# Binder side chains on the surface of a DUF302 protein

The surface covered by the binder ran across several strands and loops of a bacterial DUF302 domain-containing protein and onto its C-terminal helix and tail. The binder was a helical miniprotein of 86 residues.

Target sequence: MLAGLFHWYSPYDVAQTARQLEDALKVQGFTIFTHFDHSRAAQEVGYQMLPTVVLVFGNPKGGTPLMLAAPTLAIDLPSKILIRQDKNLTVEVFFNTMAYLKERHHLINMDKEVIDFDQKVREIIRSSLRPHHRCV

Starting binder: SDDDFDNFQEFVEILPDLQKKLGISPEVFQRAIRAYLKLSPEQARLFIEILKDLELAREFLAKFAGNRGDDVAFVEKYVEEWAKSQ

Structure prediction before any mutation:
């Protein structure tokens, strides 16, 4: 268990998981700033890495007040979700929580804003990772 | 549904412990996950209940690992027969 990371399993492959999360984040008003495809980058320099993508997302309306209150937070924003396949071929999703970043950067106030943000992202992820079972 | 989400998390979280205790291969894990995803919610819940009990899991996995047919059909039949015996 890693400090500051929420963790889930996805029933979908890495590419589909990333698309579903991106779409859900956009519907909820977030901007997707970029993707980092680490496995592709690794391949370009001669290594093999199982699929690994980082989504970089945020909302300046929410992030700006936090950075004004704790300016060093800018090094860790926008927020990030990691989607990766492990060696057992399970697909994992990690979210780098604002609660952890708040502690790292000594943000003294704004507990509610941080809790609400992390809860909103958690619910987006849970909704995106729901398996589709066969109807009886 | 939120139950389907929680059940899937629970299912996948069980598998590493079973690998340590029973020595099953990652390939058998992936076959089990793929089968799980094609079950009805009721069948998926039964599958979880079997795998949560070490001795039931041992018996199931010994037979499942050797299955050469359709894994989904194997699991459906197994969990339904187990449920009737309860």
């Amino acid at each position: 268990m890693l400090a500051g990371l929420f963790h889930w399993y996805s029933p979908y492959d890495v590419a589909q998981t990333a698309r579903q999360l991106e779409d859900a984040l956009k519907v909820q008003g977030f901007t997707i700033f970029t993707h980092f495809d680490h496995s592709r980058a690794a391949q370009e320099v001669g290594y093999q890495m199982l699929p690994t993508v980082v989504l970089v997302f945020g909302n300046p309306k929410g992030g700006t007040p936090l950075m004004l209150a704790a300016p060093t937070l800018a090094i860790d924003l926008p927020s990030k979700i990691l989607i990766r396949q492990d060696k057992n071929l399970t697909v994992e999703v990690f979210f780098n929580t604002m609660a952890y970043l708040k502690e790292r950067h000594h943000l003294i106030n704004m507990d509610k804003e941080v809790i609400d943000f992390d809860q909103k992202v958690r619910e987006i992820i849970r909704s995106s990772l729901r398996p589709h079972h066969r109807c009886v | 549904s939120d139950d389907d989400f929680d059940n899937f998390q629970e299912f996948v979280e069980i598998l590493p412990d079973l690998q340590k205790k029973l020595g099953i291969s990652p390939e058998v894990f992936q076959r089990a996950i793929r089968a799980y995803l094609k079950l009805s919610p009721e069948q998926a819940r039964l599958f979880i209940e079997i795998l949560k009990d070490l001795e039931l899991a041992r018996e199931f996995l010994a037979k499942f690992a050797g299955n050469r047919g359709d894994d989904v059909a194997f699991v459906e039949k197994y969990v339904e027969e187990w449920a009737k015996s309860q």

All structures and effects on binding were a model's predictions, presumably reasonable but never measured. At each step, one or more binder residues were swapped in the incumbent, the best design so far, and the variant was compared with it.

## Helix 1 and the loop after helix 2

The first step changed Gln9 to Leu and Leu39 to Val. Gln9, in helix 1, had rested against the target's Trp8 and Tyr9 and hydrogen-bonded to the Tyr9 backbone; Leu39, in the loop, had made a backbone hydrogen bond to the target's His133. The sequence containing both swaps was predicted to bind far more loosely, and it could not be placed reliably on the target. Leucine cannot form glutamine's side-chain hydrogen bond, which may have mattered, although the swaps were not separated.

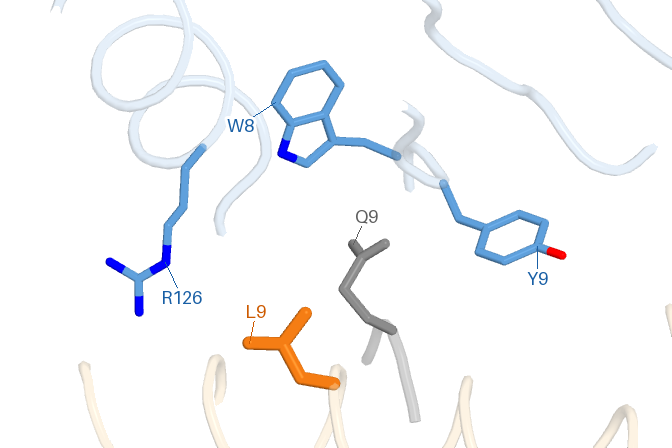
Gln9 to Leu beside target Trp8, Tyr9 and Arg126, with the old side chain gray, the new one orange and target residues blue. Only one of the repeated predictions is pictured each time, with dashes for its possible hydrogen bonds; the text counts only contacts that most of the models share.

Glu13 to Asp shortened a helix 1 side chain that lay against the target's Tyr9. For this variant, binding was expected to stay about level with the incumbent. Aspartate kept the contact and added a hydrogen bond to Tyr9, perhaps worth little where water could compete for it.

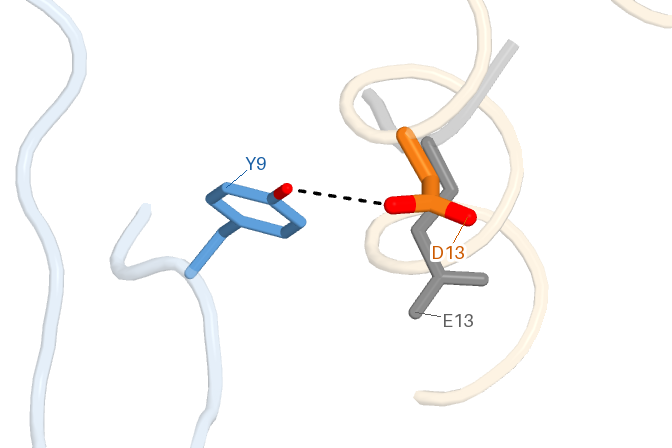
Glu13 to Asp beside target Tyr9.

The next step combined Ser1 to Thr with Val12 to Gln. The Ser1 backbone had hydrogen-bonded to the target's Arg130, and Val12, in helix 1, had touched the target's Tyr9. With both in place, predicted binding fell. Thr1 kept the bond, and Gln12 reached Thr90 as well as Tyr9. A polar amide may have suited this spot poorly, but neither swap could be blamed alone.

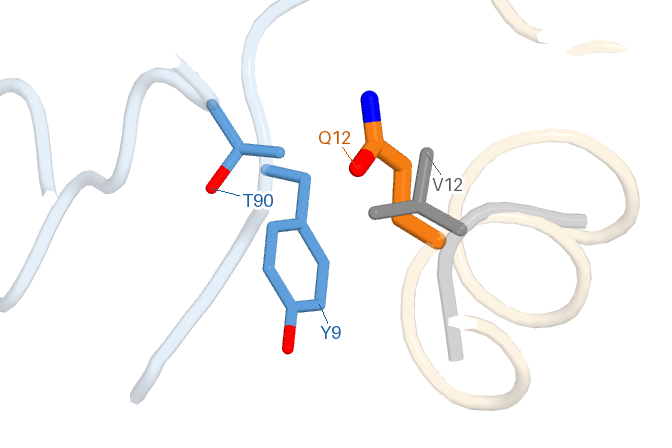
Val12 to Gln beside target Tyr9 and Thr90.

Phe5 to Trp and Leu39 to Trp enlarged a helix 1 residue nestled among the target's Trp8, Arg126 and Leu129, and the loop residue bonded to its His133. This sequence bound more loosely in the model. Trp5 added contact with Arg130 and Trp39 kept the backbone bond. However, binder Asp6 lost its salt bridge to target Arg126, and binder Gln30 its hydrogen bond to the target's Asn88 backbone, suggesting that the added bulk had shifted the binder.

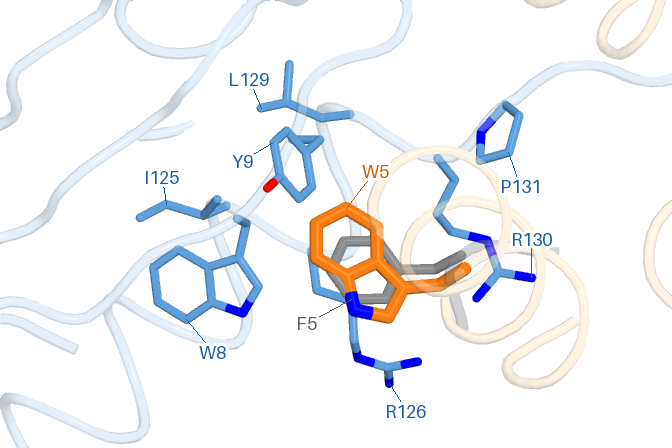
Phe5 to Trp among target residues including Trp8, Arg126, Leu129 and Arg130.

Ser40 to Lys altered a loop residue that only grazed the target's His133, Arg134 and Val136. Binding of the variant was expected to remain near that of the incumbent. Lysine leaned on Val136, a peripheral contact that apparently added little.

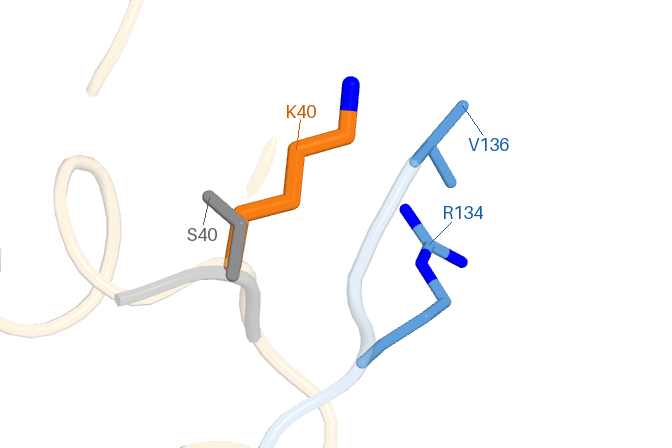
Ser40 to Lys beside target Arg134 and Val136.

Phe5 to Leu, Asp6 to Gln and Phe8 to Lys were then made together in helix 1. Phe5 had contacted the target's Trp8, Arg126 and Leu129, Asp6 had paired with its Arg126, and Phe8 had covered its Tyr9, Ser10, Pro11 and Pro131. With these swaps, predicted binding fell steeply, and no trustworthy complex emerged. Removing both rings and the acid, while putting a charge on a largely nonpolar patch, probably dismantled a central anchor.

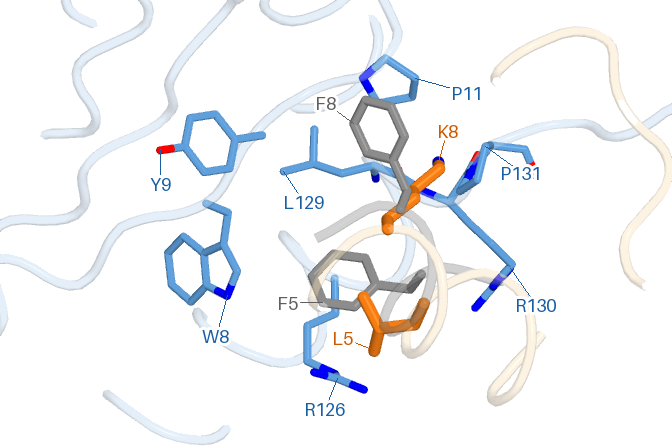
Phe8 to Lys and Phe5 to Leu, laid onto the earlier design's pose, near target residues including Trp8, Pro11, Leu129 and Pro131.

Glu13 to Arg and Ser40 to Asn revisited the positions beside the target's Tyr9 and at the fringe of its tail. The resulting sequence was predicted to bind about as tightly as before. Arg13 still touched Tyr9, and Asn40 met Val136. The tolerated charge reversal suggested that position 13 had no strong electrostatic role.

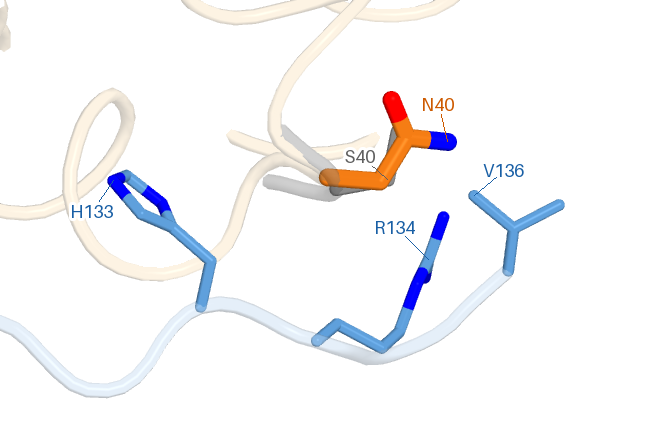
Ser40 to Asn near target His133, Arg134 and Val136.

Leu39 to Tyr was made alone, at the residue whose backbone bonded to the target's His133. Binding was expected to decrease relative to the incumbent. The bond survived, so the contacts did not explain the loss; a large ring may have fitted the loop awkwardly, consistent with the earlier Trp39 variant.

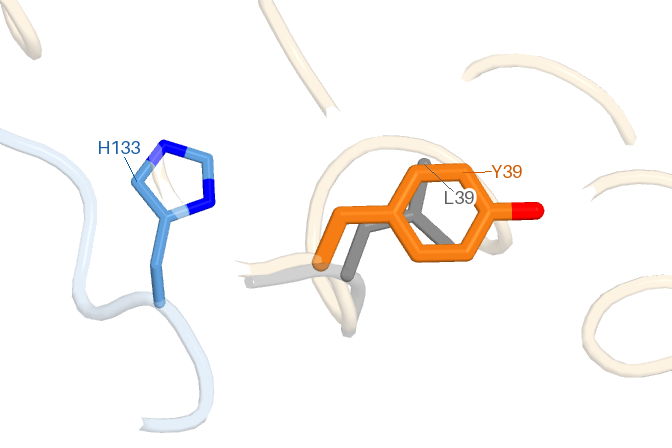
Leu39 to Tyr beside target His133.

## The face opposite target Tyr9

Val12 to Met lengthened a helix 1 side chain that rested on the target's Tyr9. With methionine in place, predicted binding rose, and the variant became the incumbent. Met12 spanned Tyr9 and Thr90, while binder Glu13 left Tyr9. Glutamine had reached the same residues, so the benefit probably came from length combined with nonpolar character.

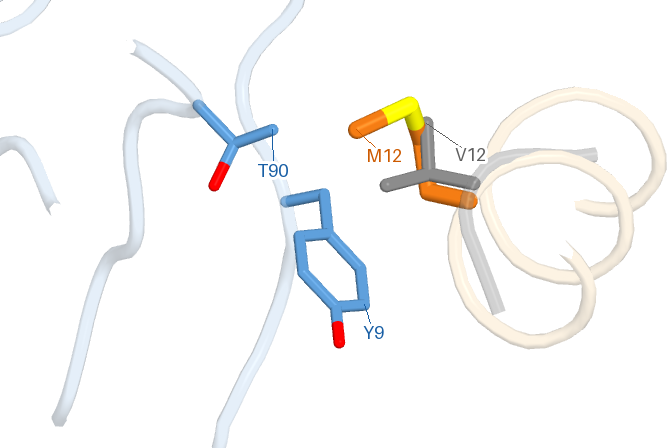
Val12 to Met beside target Tyr9 and Thr90.

Met12 to Val reversed that swap at the target's Tyr9 and Thr90, and was accompanied by Ala62 to Lys in helix 4, which had no persistent target contact. This sequence was predicted to bind more loosely. Val12 touched both target residues in this model, and Lys62 made no lasting contact. Valine presumably filled the space less fully, in keeping with the previous step, though a cost from Lys62 could not be excluded.

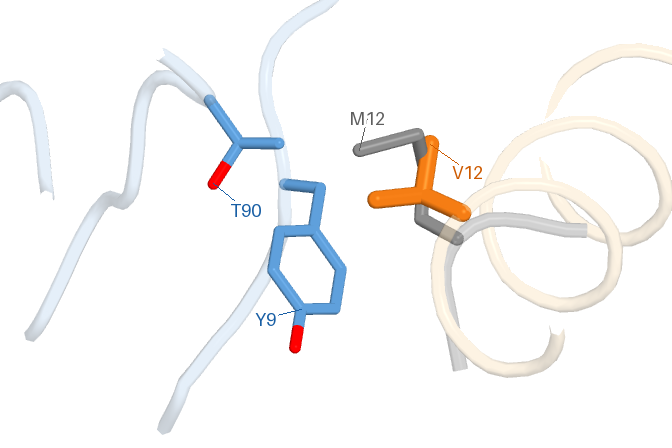
Met12 to Val beside target Tyr9 and Thr90.

## The flanks of the interface

Leu39 to Met, Ser40 to Thr and Pro41 to Lys rebuilt the loop and the start of helix 3. In the incumbent, none of the old residues held the target steadily. Binding of this variant was expected to increase, and all three swaps were carried forward. Met39 made backbone hydrogen bonds with the target's His133 and Arg134, Thr40 lay against Arg134, and Lys41 brushed both. The segment seemed better aligned with the target's tail, although no single swap could be credited.

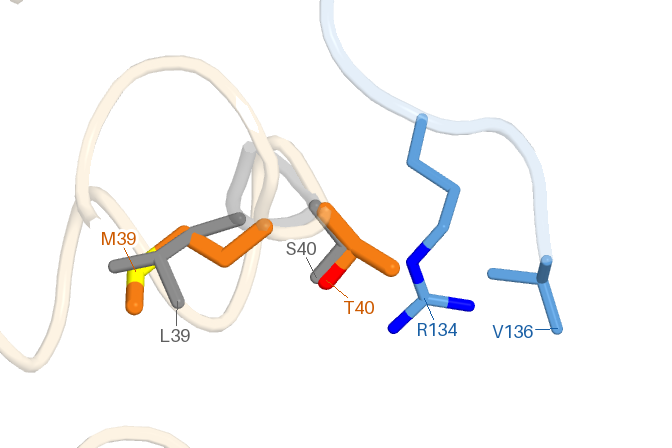
Leu39 to Met and Ser40 to Thr near target Arg134 and Val136.

Pro16 to His changed a helix 1 residue that scarcely reached the target's Tyr9, while Phe29 to Met changed a helix 2 residue lying on its Asn88 and Thr90. With both in place, modelled binding rose, giving a new incumbent. His16 settled against Tyr9 and Thr90 and hydrogen-bonded to the target's Asp86 and Thr90. Met29 retained only Asn88, and binder Met39 lost its backbone bond to target Arg134. Histidine plausibly suited this mixed aromatic and polar patch, and removing proline may have steadied the helix, but the swaps were not tested separately.

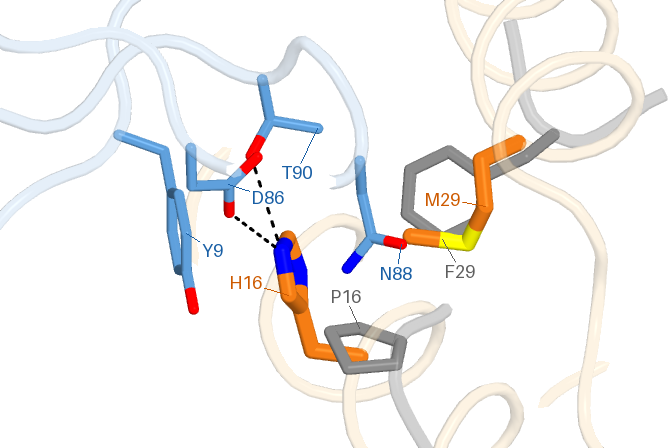
Pro16 to His and Phe29 to Met near target Tyr9, Asp86, Asn88 and Thr90.

## The outer helices and helix 1

Val75 to Ala and Lys84 to Ala trimmed helix 5 residues that had no sustained target contact. The sequence was predicted to bind with essentially unchanged tightness. Neither alanine engaged the target, and binder Asp4 lost contact with target His133 at no evident cost.

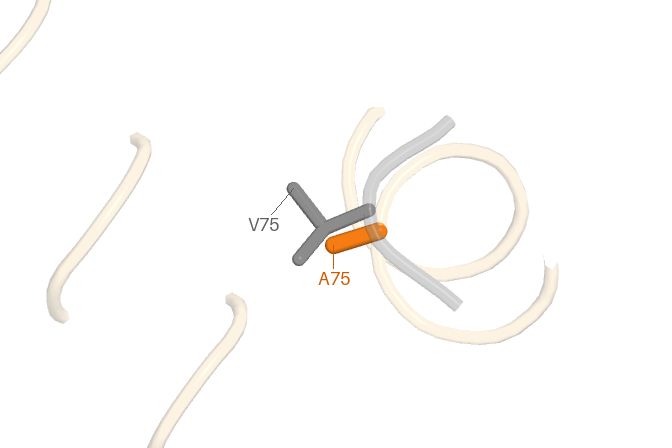
Val75 to Ala, with no target residue near enough to be drawn.

Gln9 to Met replaced the helix 1 amide that touched the target's Trp8 and hydrogen-bonded to its Tyr9 backbone. Binding was expected to decrease relative to the incumbent. Methionine contacted both aromatic residues but lacked the hydrogen bond. Together with the Leu9 variant, this suggested that nonpolar contact could not replace that bond.

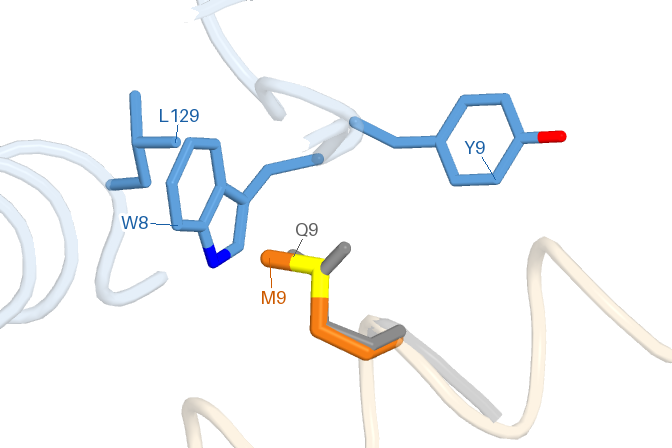
Gln9 to Met near target Trp8, Tyr9 and Leu129.

Phe5 to Leu and Phe8 to Val were combined with Glu42 to Tyr in helix 3. The rings had covered the target's Trp8 to Pro11, along with Arg126, Leu129 and Pro131, while Glu42 had skimmed its Val136. With these swaps, predicted binding fell. Leu5 left Trp8 and Leu129 for Ser127 and Arg130, Val8 lost Tyr9 and Ser10, and Tyr42 found no steady partner. Binder Asp2 also lost a salt bridge to target Arg130. The smaller side chains probably underfilled the patch, though their separate effects were unresolved.

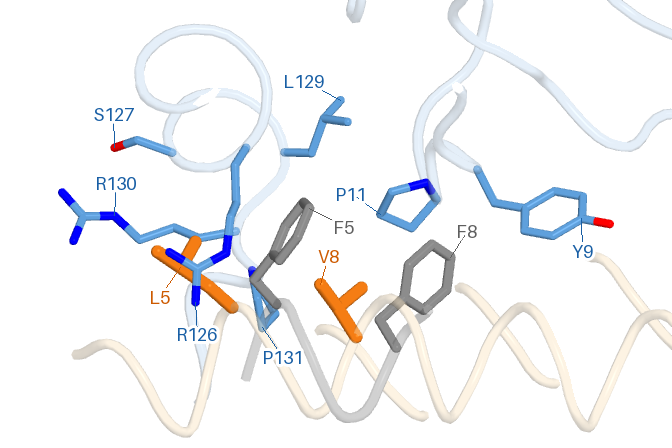
Phe5 to Leu and Phe8 to Val near target residues including Tyr9, Pro11, Arg126 and Pro131.

Ala57 to Gly and Ala62 to Ser altered helix 4 positions with no lasting hold on the target. This sequence was computed to bind about as tightly as the incumbent. Neither new residue engaged the target, which probably explained the indifference.

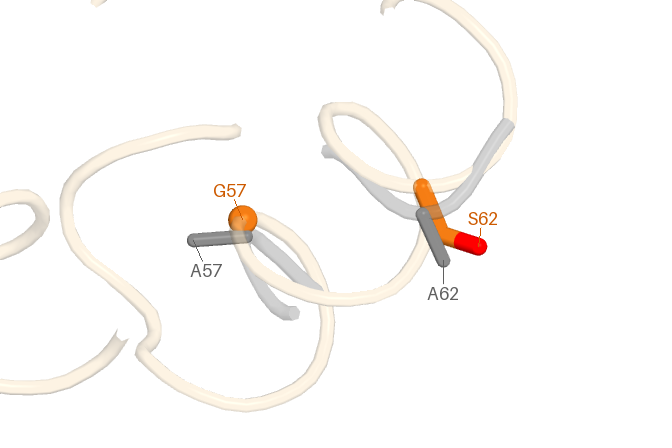
Ala57 to Gly and Ala62 to Ser, with no target residue near enough to be drawn.

## The preferences of the surface

The best design carried Met12, His16, Met29, Met39, Thr40 and Lys41. It was predicted to bind far better than the starting binder, with a confidently modelled interface.

Final binder: SDDDFDNFQEFMEILHDLQKKLGISPEVMQRAIRAYLKMTKEQARLFIEILKDLELAREFLAKFAGNRGDDVAFVEKYVEEWAKSQ

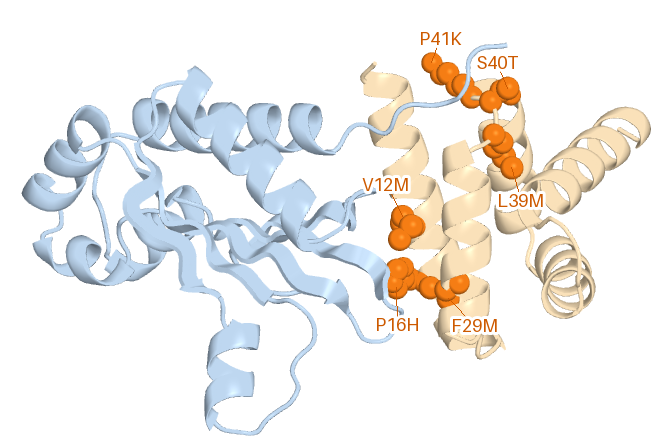
The final complex, with the target pale blue, the binder pale orange and side chains that differ from the start as orange spheres.

The predictions favored an interface built around binder helix 1. Phe5 and Phe8 covered the patch formed by the target's Trp8, Pro11, Leu129 and Pro131, with acidic Asp2 and Asp6 meeting its nearby arginines. Position 9 favored an amide able to bond to the target's Tyr9 backbone, and position 12 a long nonpolar side chain across the target's Tyr9 and Thr90. On the flanks, the favored combinations were His16 with Met29, near the target's Asp86, Asn88 and Thr90, and Met39, Thr40 and Lys41 along its tail.

The predictions argued against nonpolar replacements for Gln9, large rings at position 39 and, less certainly because those swaps came in groups, resizing Phe5 or Phe8 or putting glutamine at position 12. Binder positions 13 and 40 tolerated varied polar side chains, and swaps away from the interface brought no predicted gain.